The target is a nucleotidyltransferase domain-containing protein from the Asgard group: MNLNEIMKELFQIKEYDVLIFGSFLKGEWREDSDIDIAVLSHDCDMMVNKKLKQSLLGKVPSKYDITIFESLPSVIKASILQNYEIIFGDPLEIGEYLRRYWKEWQDYEHRLELPSLDEMRVNISR

The starting binder is a nanobody, numbered sequentially along its chain: QLQLQESGPGLVKPSETLSLTCTVSGGSVSSLLYFWGWIRQPPGKGLEWIGHIFLYEGAKYNPSLENRVTISVDTSKNQFSLKLSSVTAADTAVYYCARGAVDTGEFDHRGQGTLVTVSS

Here is the predicted structure of the unmutated complex.
Amino acid sequence: MNLNEIMKELFQIKEYDVLIFGSFLKGEWREDSDIDIAVLSHDCDMMVNKKLKQSLLGKVPSKYDITIFESLPSVIKASILQNYEIIFGDPLEIGEYLRRYWKEWQDYEHRLELPSLDEMRVNISR
Amino acid sequence: QLQLQESGPGLVKPSETLSLTCTVSGGSVSSLLYFWGWIRQPPGKGLEWIGHIFLYEGAKYNPSLENRVTISVDTSKNQFSLKLSSVTAADTAVYYCARGAVDTGEFDHRGQGTLVTVSS
Repeated sequence: MNLNEIMKELFQIKEYDVLIFGSFLKGEWREDSDIDIAVLSHDCDMMVNKKLKQSLLGKVPSKYDITIFESLPSVIKASILQNYEIIFGDPLEIGEYLRRYWKEWQDYEHRLELPSLDEMRVNISR
Repeated sequence: QLQLQESGPGLVKPSETLSLTCTVSGGSVSSLLYFWGWIRQPPGKGLEWIGHIFLYEGAKYNPSLENRVTISVDTSKNQFSLKLSSVTAADTAVYYCARGAVDTGEFDHRGQGTLVTVSS
């Protein structure tokens, strides 16, 4: 599975800002695993985002895990910001939009001494 | 294809601990995108949320049960579990394990359920 094939399978949601993240980008993805997809809704309203997610799930194969970025917990947003690629959308506009969340996460991490995602994974494995 | 399967004793004596396990296949209990929970339905009543766990933020429990309930995850077996202590007849219900999406805060899949009866 490569990014060109993913773009074809996600064709029906190409009008949205769409990111890929998770095990697919880390080379840890297996053929029978889901592919993690984040969609930028540009809206913080949970009800709007729930409706959007339901609409998107009807447009893509079930092997894609569709999530709405703005409704994710802050630690998961931070994970995506550290390692993502853009499937659809303008890279400059998306980069500028995501920059505010990166700045906000750095402020929180500095003040709260939160564990990194790697530390969280290691602790769970034990 | 995601599947959730409850297992555990169907009969529990009063004052003892109800213990159930959910085996997950077609998904991972360590996923960053999902939380794992327990709901129950007493005979003739609606669904009641017991609690859930998001591996990276910890567990949350129904306030009416929180002093008696523990939810834990076993990543090596791809399972999560429920322990409900000091049970009474009021805890008789069909128990379901379930998966929820962290971006919606809602359960999107559940198992078939298992009846647990609290009786002498």

Nothing here comes from a binding experiment; structures and outcomes alike are computed predictions.

Trial 1 makes two substitutions in the binder: F54M in CDR2, where Phe54 rests on target Ile76, and A101Y in CDR3, where Ala101 grazes target Lys53. The variant is predicted to be a far weaker binder than the starting design, which remains the incumbent. It has no reliable pose, and this trial cannot apportion the blame.

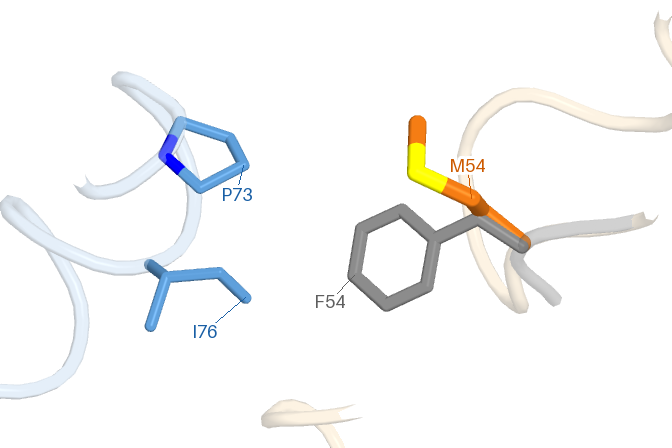
F54M near target Pro73 and Ile76, with the old side chain gray, the new one orange and target residues blue. Only one of the repeated predictions is pictured each time, with dashes for its possible hydrogen bonds; only those that persist from model to model count as bonds in the text.

Trial 2, E106Y, replaces a CDR3 glutamate that lies against target Lys50 and forms a salt bridge with it. The computed verdict is a large loss. The binder can no longer be placed with confidence, probably because neutral tyrosine cannot replace the charge pairing.

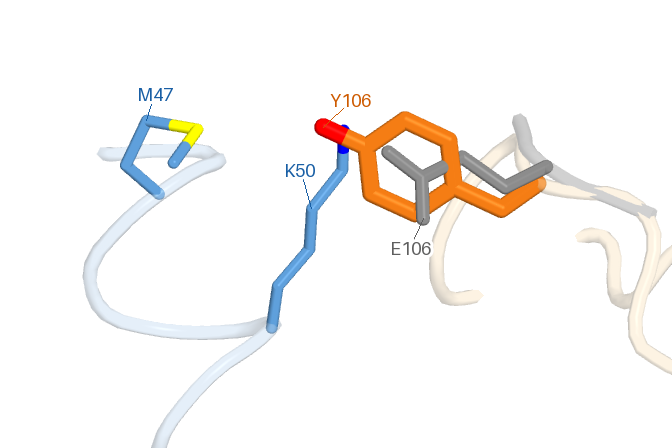
E106Y beside target Met47 and Lys50.

Trial 3, L33S, changes a CDR1 leucine that touches target Phe21, Asp36 and Thr67. It has essentially no effect on predicted binding and is not kept. Ser33 hydrogen-bonds to target Asp36, while a shifted pose brings binder Leu32 onto target Phe21 and binder Glu57 onto target Val75. These gains may offset the lost leucine packing.

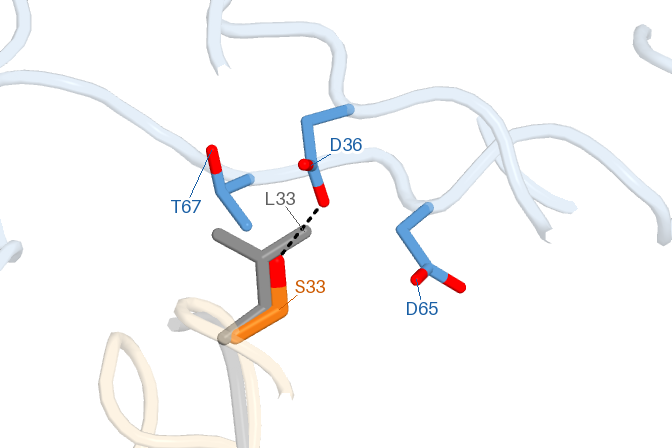
L33S beside target Asp36, Asp65 and Thr67.

Trial 4 combines L33F, at that same leucine, with T104N in CDR3, where Thr104 leans on target Lys50 and Lys53. This variant is modelled as a much weaker binder than the incumbent. No dependable pose emerges. The ring could crowd the site, or asparagine could pack less well than threonine.

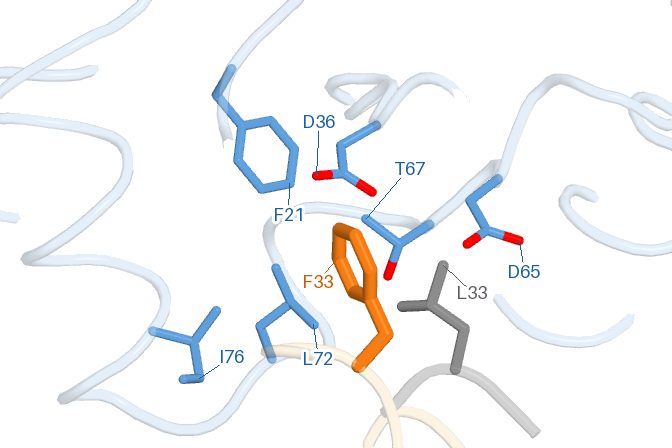
L33F among target Phe21, Asp36, Asp65, Thr67, Leu72 and Ile76.

Trial 5, L33D, puts a carboxylate where Leu33 meets target Phe21, Asp36 and Thr67. The prediction is a large loss. The binding geometry becomes uncertain, plausibly because target Asp36 and nearby Asp65 repel the added negative charge.

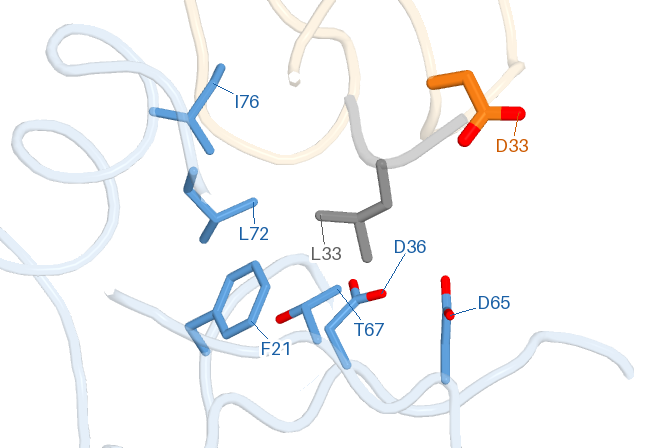
L33D with target neighbours including Phe21, Asp36 and Asp65.

Trial 6 makes F54M alone, replacing the ring that contacts target Ile76. It improves predicted binding, and the variant becomes the incumbent. Met54 makes no lasting target contact, but the pose shifts and binder Tyr56 settles onto target Pro73, Val75 and Ile76. The benefit seems indirect, with flexible methionine letting a neighbour reach this hydrophobic patch. The result also implicates A101Y in the loss in trial 1.

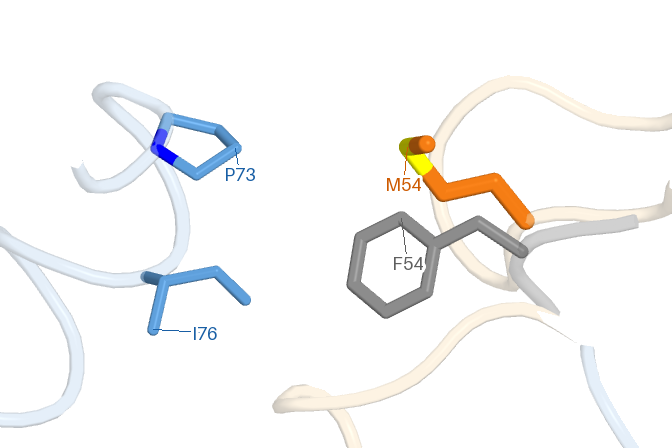
F54M beside target Pro73 and Ile76.

Trial 7, L33H, replaces a leucine that now rests on target Phe21. The variant is expected to bind far more weakly than the incumbent. It yields no trustworthy pose; perhaps histidine gives up hydrophobic packing without satisfying its polar groups in these surroundings.

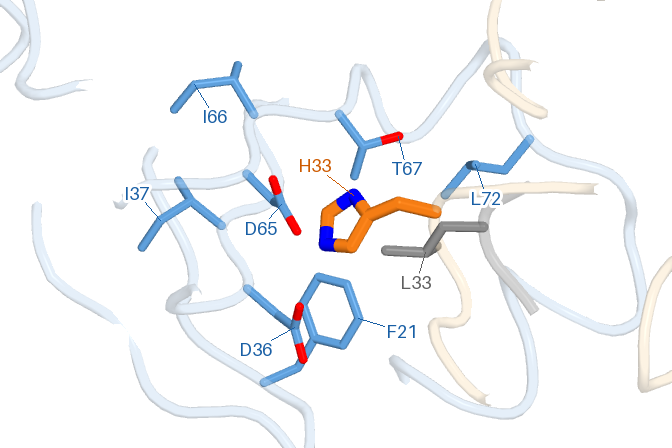
L33H with target neighbours including Phe21, Asp36, Asp65 and Thr67.

Trial 8, G26Y, adds a ring at a CDR1 glycine with no persistent target contact. The computed verdict is neutral, so glycine stays. Although the pose moves, Tyr26 also finds no steady partner, which probably explains why the extra bulk matters little.

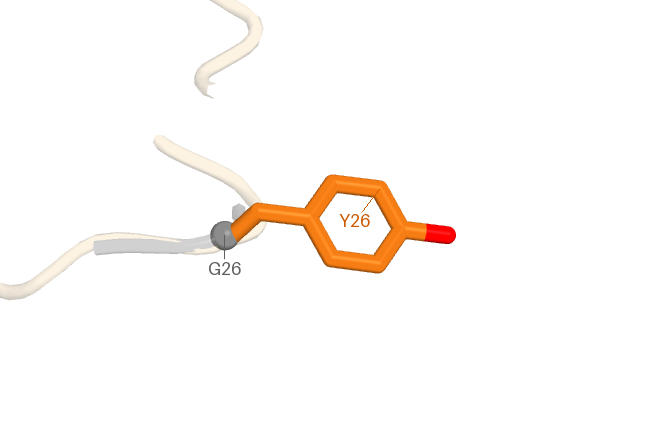
G26Y, with no target residue near enough to draw.

Trial 9 pairs L33H, at the contact with target Phe21, with K60Y, at a CDR2 lysine that has no stable target contact. The pair greatly weakens predicted binding. As with L33H alone, the pose is unresolved, so K60Y offers no evident rescue.

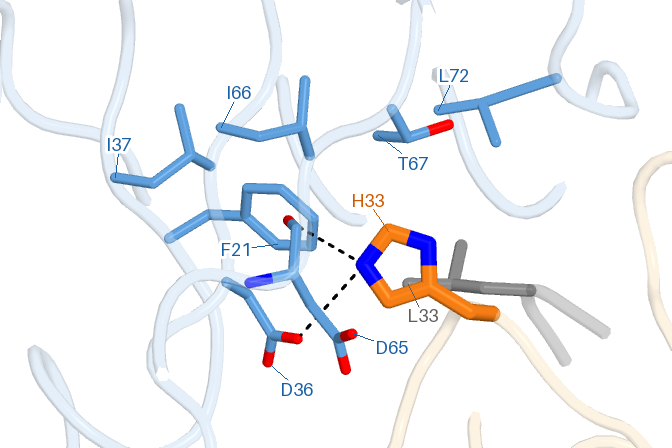
L33H near target Phe21, Asp36, Ile37, Asp65, Ile66, Thr67 and Leu72.

Trial 10, Y56R, replaces the CDR2 tyrosine covering target Pro73, Val75, Ile76 and Met120. The variant is predicted to be a weaker binder than the incumbent. In the altered pose, Arg56 holds no steady contact and binder Leu55 leaves target Ile124. A charged side chain presumably suits this nonpolar surface poorly.

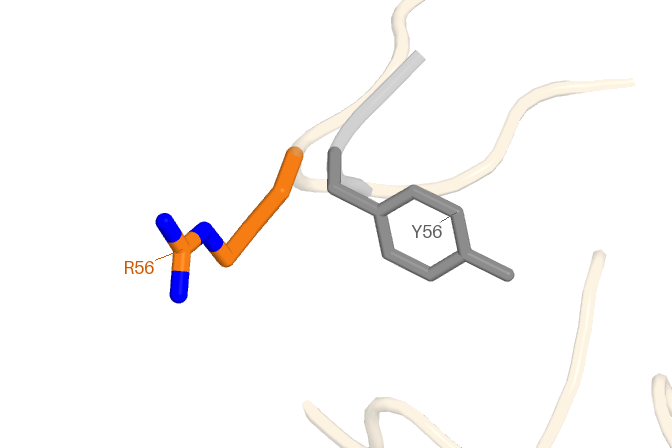
Y56R, with no target residue within drawing range.

Trial 11 makes E106Y in the Met54 background, where Glu106 still pairs with target Lys50. The modelled result is again a large loss, with no reliable pose. Seeing this in two backgrounds strengthens the inference that the salt bridge matters.

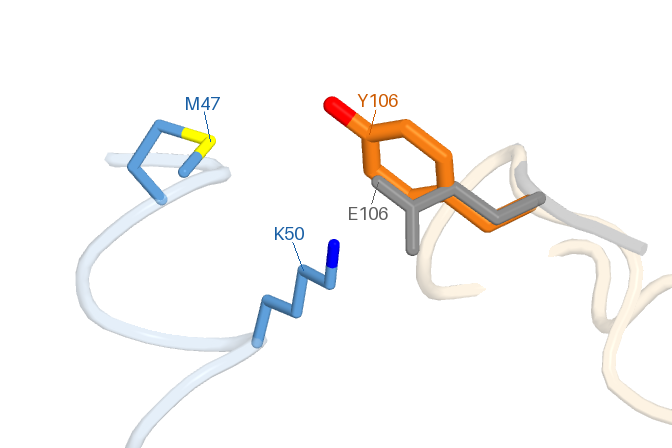
E106Y near target Met47 and Lys50.

Trial 12 joins G26Y, at the unengaged glycine, to L33H, at the leucine touching target Phe21. Together they sharply weaken predicted binding. The complex cannot be modelled confidently, and the earlier single substitutions point to L33H as the likely cause.

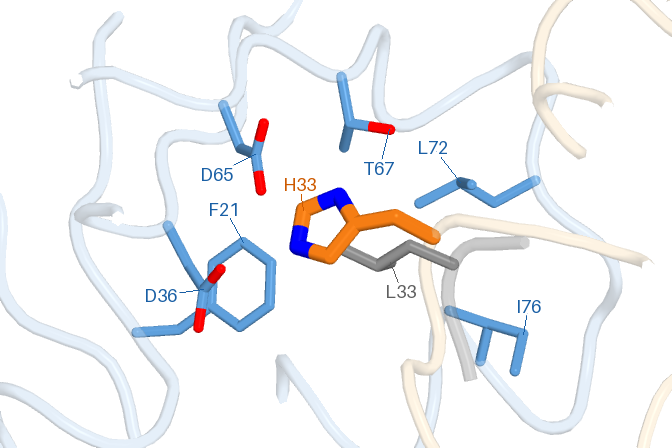
L33H among target Phe21, Asp36, Asp65, Thr67, Leu72 and Ile76.

Trial 13 joins L33H to Y34K in CDR1. Leu33 touches target Phe21, while Tyr34 lies against target Asp65 and hydrogen-bonds to it. The variant is predicted to be a far stronger binder than the incumbent and replaces it.

His33 now packs against target Phe21 and Asp36 and hydrogen-bonds to Asp36 and Asp65, while binder Lys34 forms a salt bridge with target Asp65. As the pose shifts, binder Gln1 gains a backbone hydrogen bond with target Asp32, and binder Val102 reaches target Leu72. Binder Leu32 and Tyr56 give up target Ile76 and Pro73, respectively. Lysine may draw the loop into a position where histidine can satisfy its polar groups. Adding Y34K reverses the outcome of L33H, but without a trial of Y34K alone, the histidine's share of the gain is unknown.

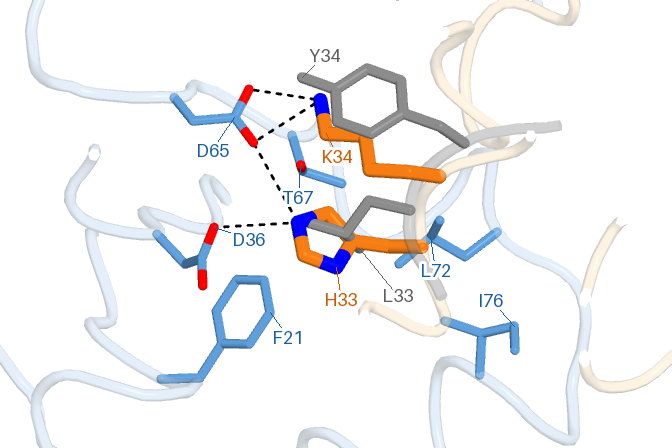
L33H and Y34K with target neighbours including Phe21, Asp36 and Asp65.

Trial 14 combines Y56L and D103Q. Tyr56 touches target Val75. In CDR3, Asp103 nestles among target Lys53, Thr67, Ser71 and Leu72, forming a salt bridge with Lys53 and a hydrogen bond to the backbone of target Ile68. The computed verdict is a large loss. No credible pose remains, and either substitution could be responsible.

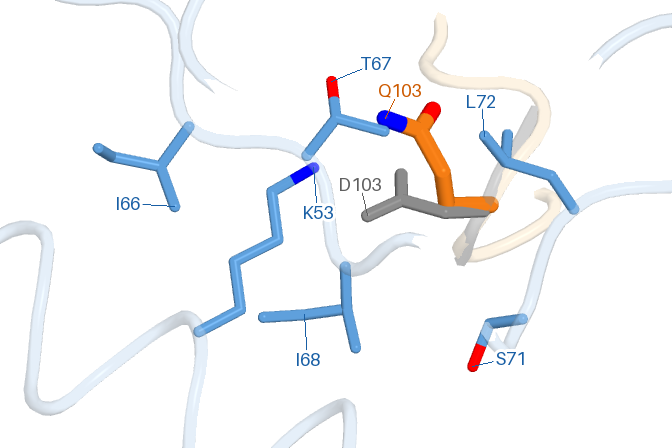
D103Q among target Lys53, Ile66, Thr67, Ile68, Ser71 and Leu72.

Trial 15 makes D103Q alone, at the centre of that same network. It severely weakens predicted binding and again leaves the pose uncertain. Glutamine is neutral and longer, so it cannot keep the salt bridge and probably fits less snugly. This substitution suffices to explain trial 14, leaving the effect of Y56L unknown.

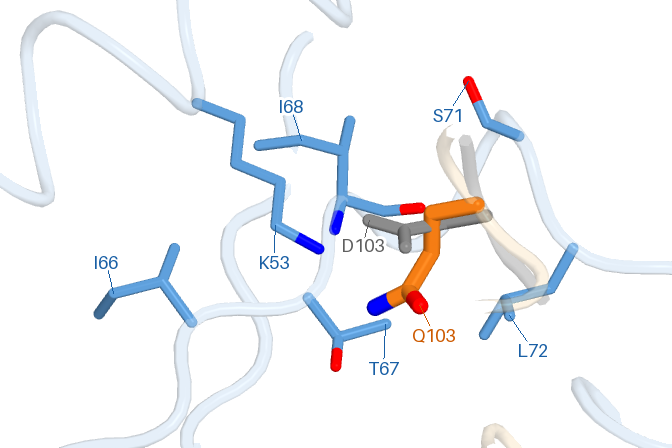
D103Q with target neighbours including Lys53, Thr67 and Ile68.

Trial 16, T104E, replaces a threonine that sits against target Lys50 and Lys53 and hydrogen-bonds to Lys50 through its own backbone. The variant is expected to be a much weaker binder than the incumbent. In a shifted pose, Glu104 touches target Lys53 and forms a salt bridge with it, but loses the Lys50 contacts. Apparently an extra charge pair does not make up for threonine's compact fit.

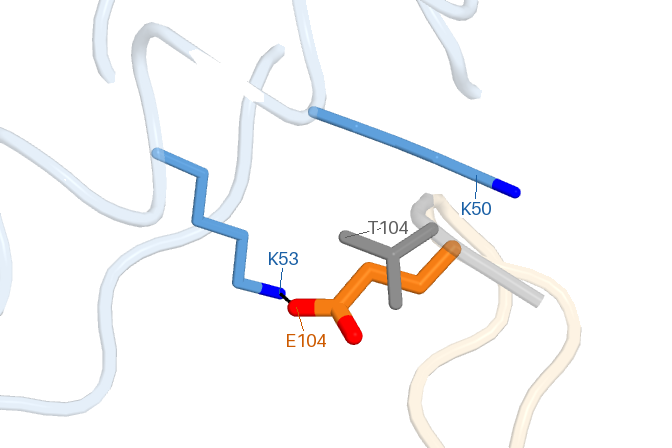
T104E beside target Lys50 and Lys53.

Trial 17, G26K, changes a glycine that now shares a backbone-to-backbone hydrogen bond with target Asp34. The predicted result is neutral, and the incumbent stands. Lys26 meets target Asp32 in a salt bridge, and the shifted pose returns binder Tyr56 to target Pro73. However, binder positions 1 and 26 lose their backbone bonds to the target, so the changes may cancel.

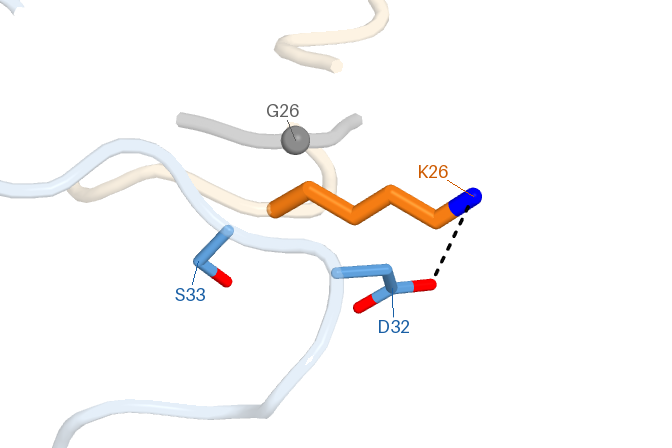
G26K beside target Asp32 and Ser33.

Trial 18 pairs Y56F, at the contact with target Val75, with R99I, at a CDR3 arginine that only brushes target Asp34 and Asp65. The pair greatly weakens computed binding. Phe56 keeps the Val75 contact, and Ile99 has no steady target partner. The pose shifts, adding a hydrogen bond from binder Gln1 to target Ser62 and packing between binder Val102 and target Ile76. These contacts do not explain the loss. Removing positive charge near the aspartates might matter, but neither substitution is tested alone.

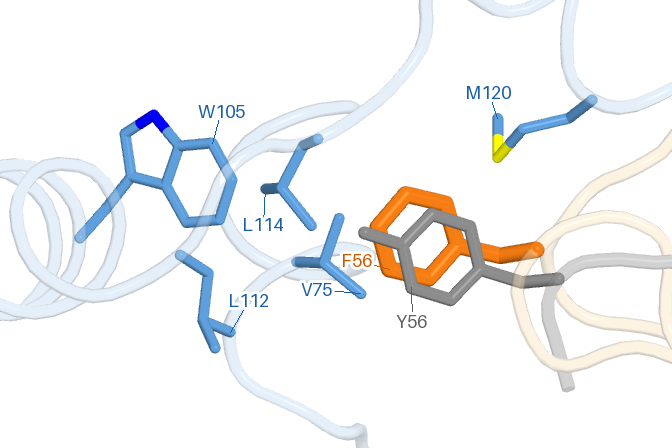
Y56F near target Val75, Trp105, Leu112, Leu114 and Met120.

The best design overall comes from trial 13 and carries L33H, Y34K and F54M: QLQLQESGPGLVKPSETLSLTCTVSGGSVSSLHKFWGWIRQPPGKGLEWIGHIMLYEGAKYNPSLENRVTISVDTSKNQFSLKLSSVTAADTAVYYCARGAVDTGEFDHRGQGTLVTVSS

It is predicted to bind far better than the starting design, with moderate confidence in its modelled interface.

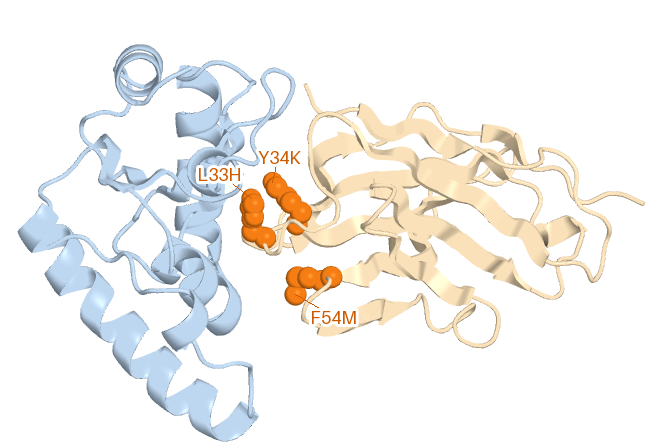
The final complex, with the target pale blue, the binder pale orange and side chains that differ from the start as orange spheres.

The predictions favor a binder that complements two oppositely charged patches. Facing target Lys50 and Lys53, CDR3 does best with a short acidic Asp103, a compact Thr104 and an acidic Glu106. Facing target Asp36 and Asp65, CDR1 does best with hydrogen-bonding His33 accompanied by positive Lys34. Binder Val102 and Tyr56 cover nonpolar target Leu72, Pro73 and Val75, apparently helped by flexible methionine at binder position 54. Binder Gln1 and Gly26 add backbone hydrogen bonds, although position 26 also tolerates tyrosine or lysine.

In the binder, the predictions argue against removing the charge at 103 or 106, adding an acid at 33 or 104, placing arginine at 56 or tyrosine at 101, and using His33 without Lys34.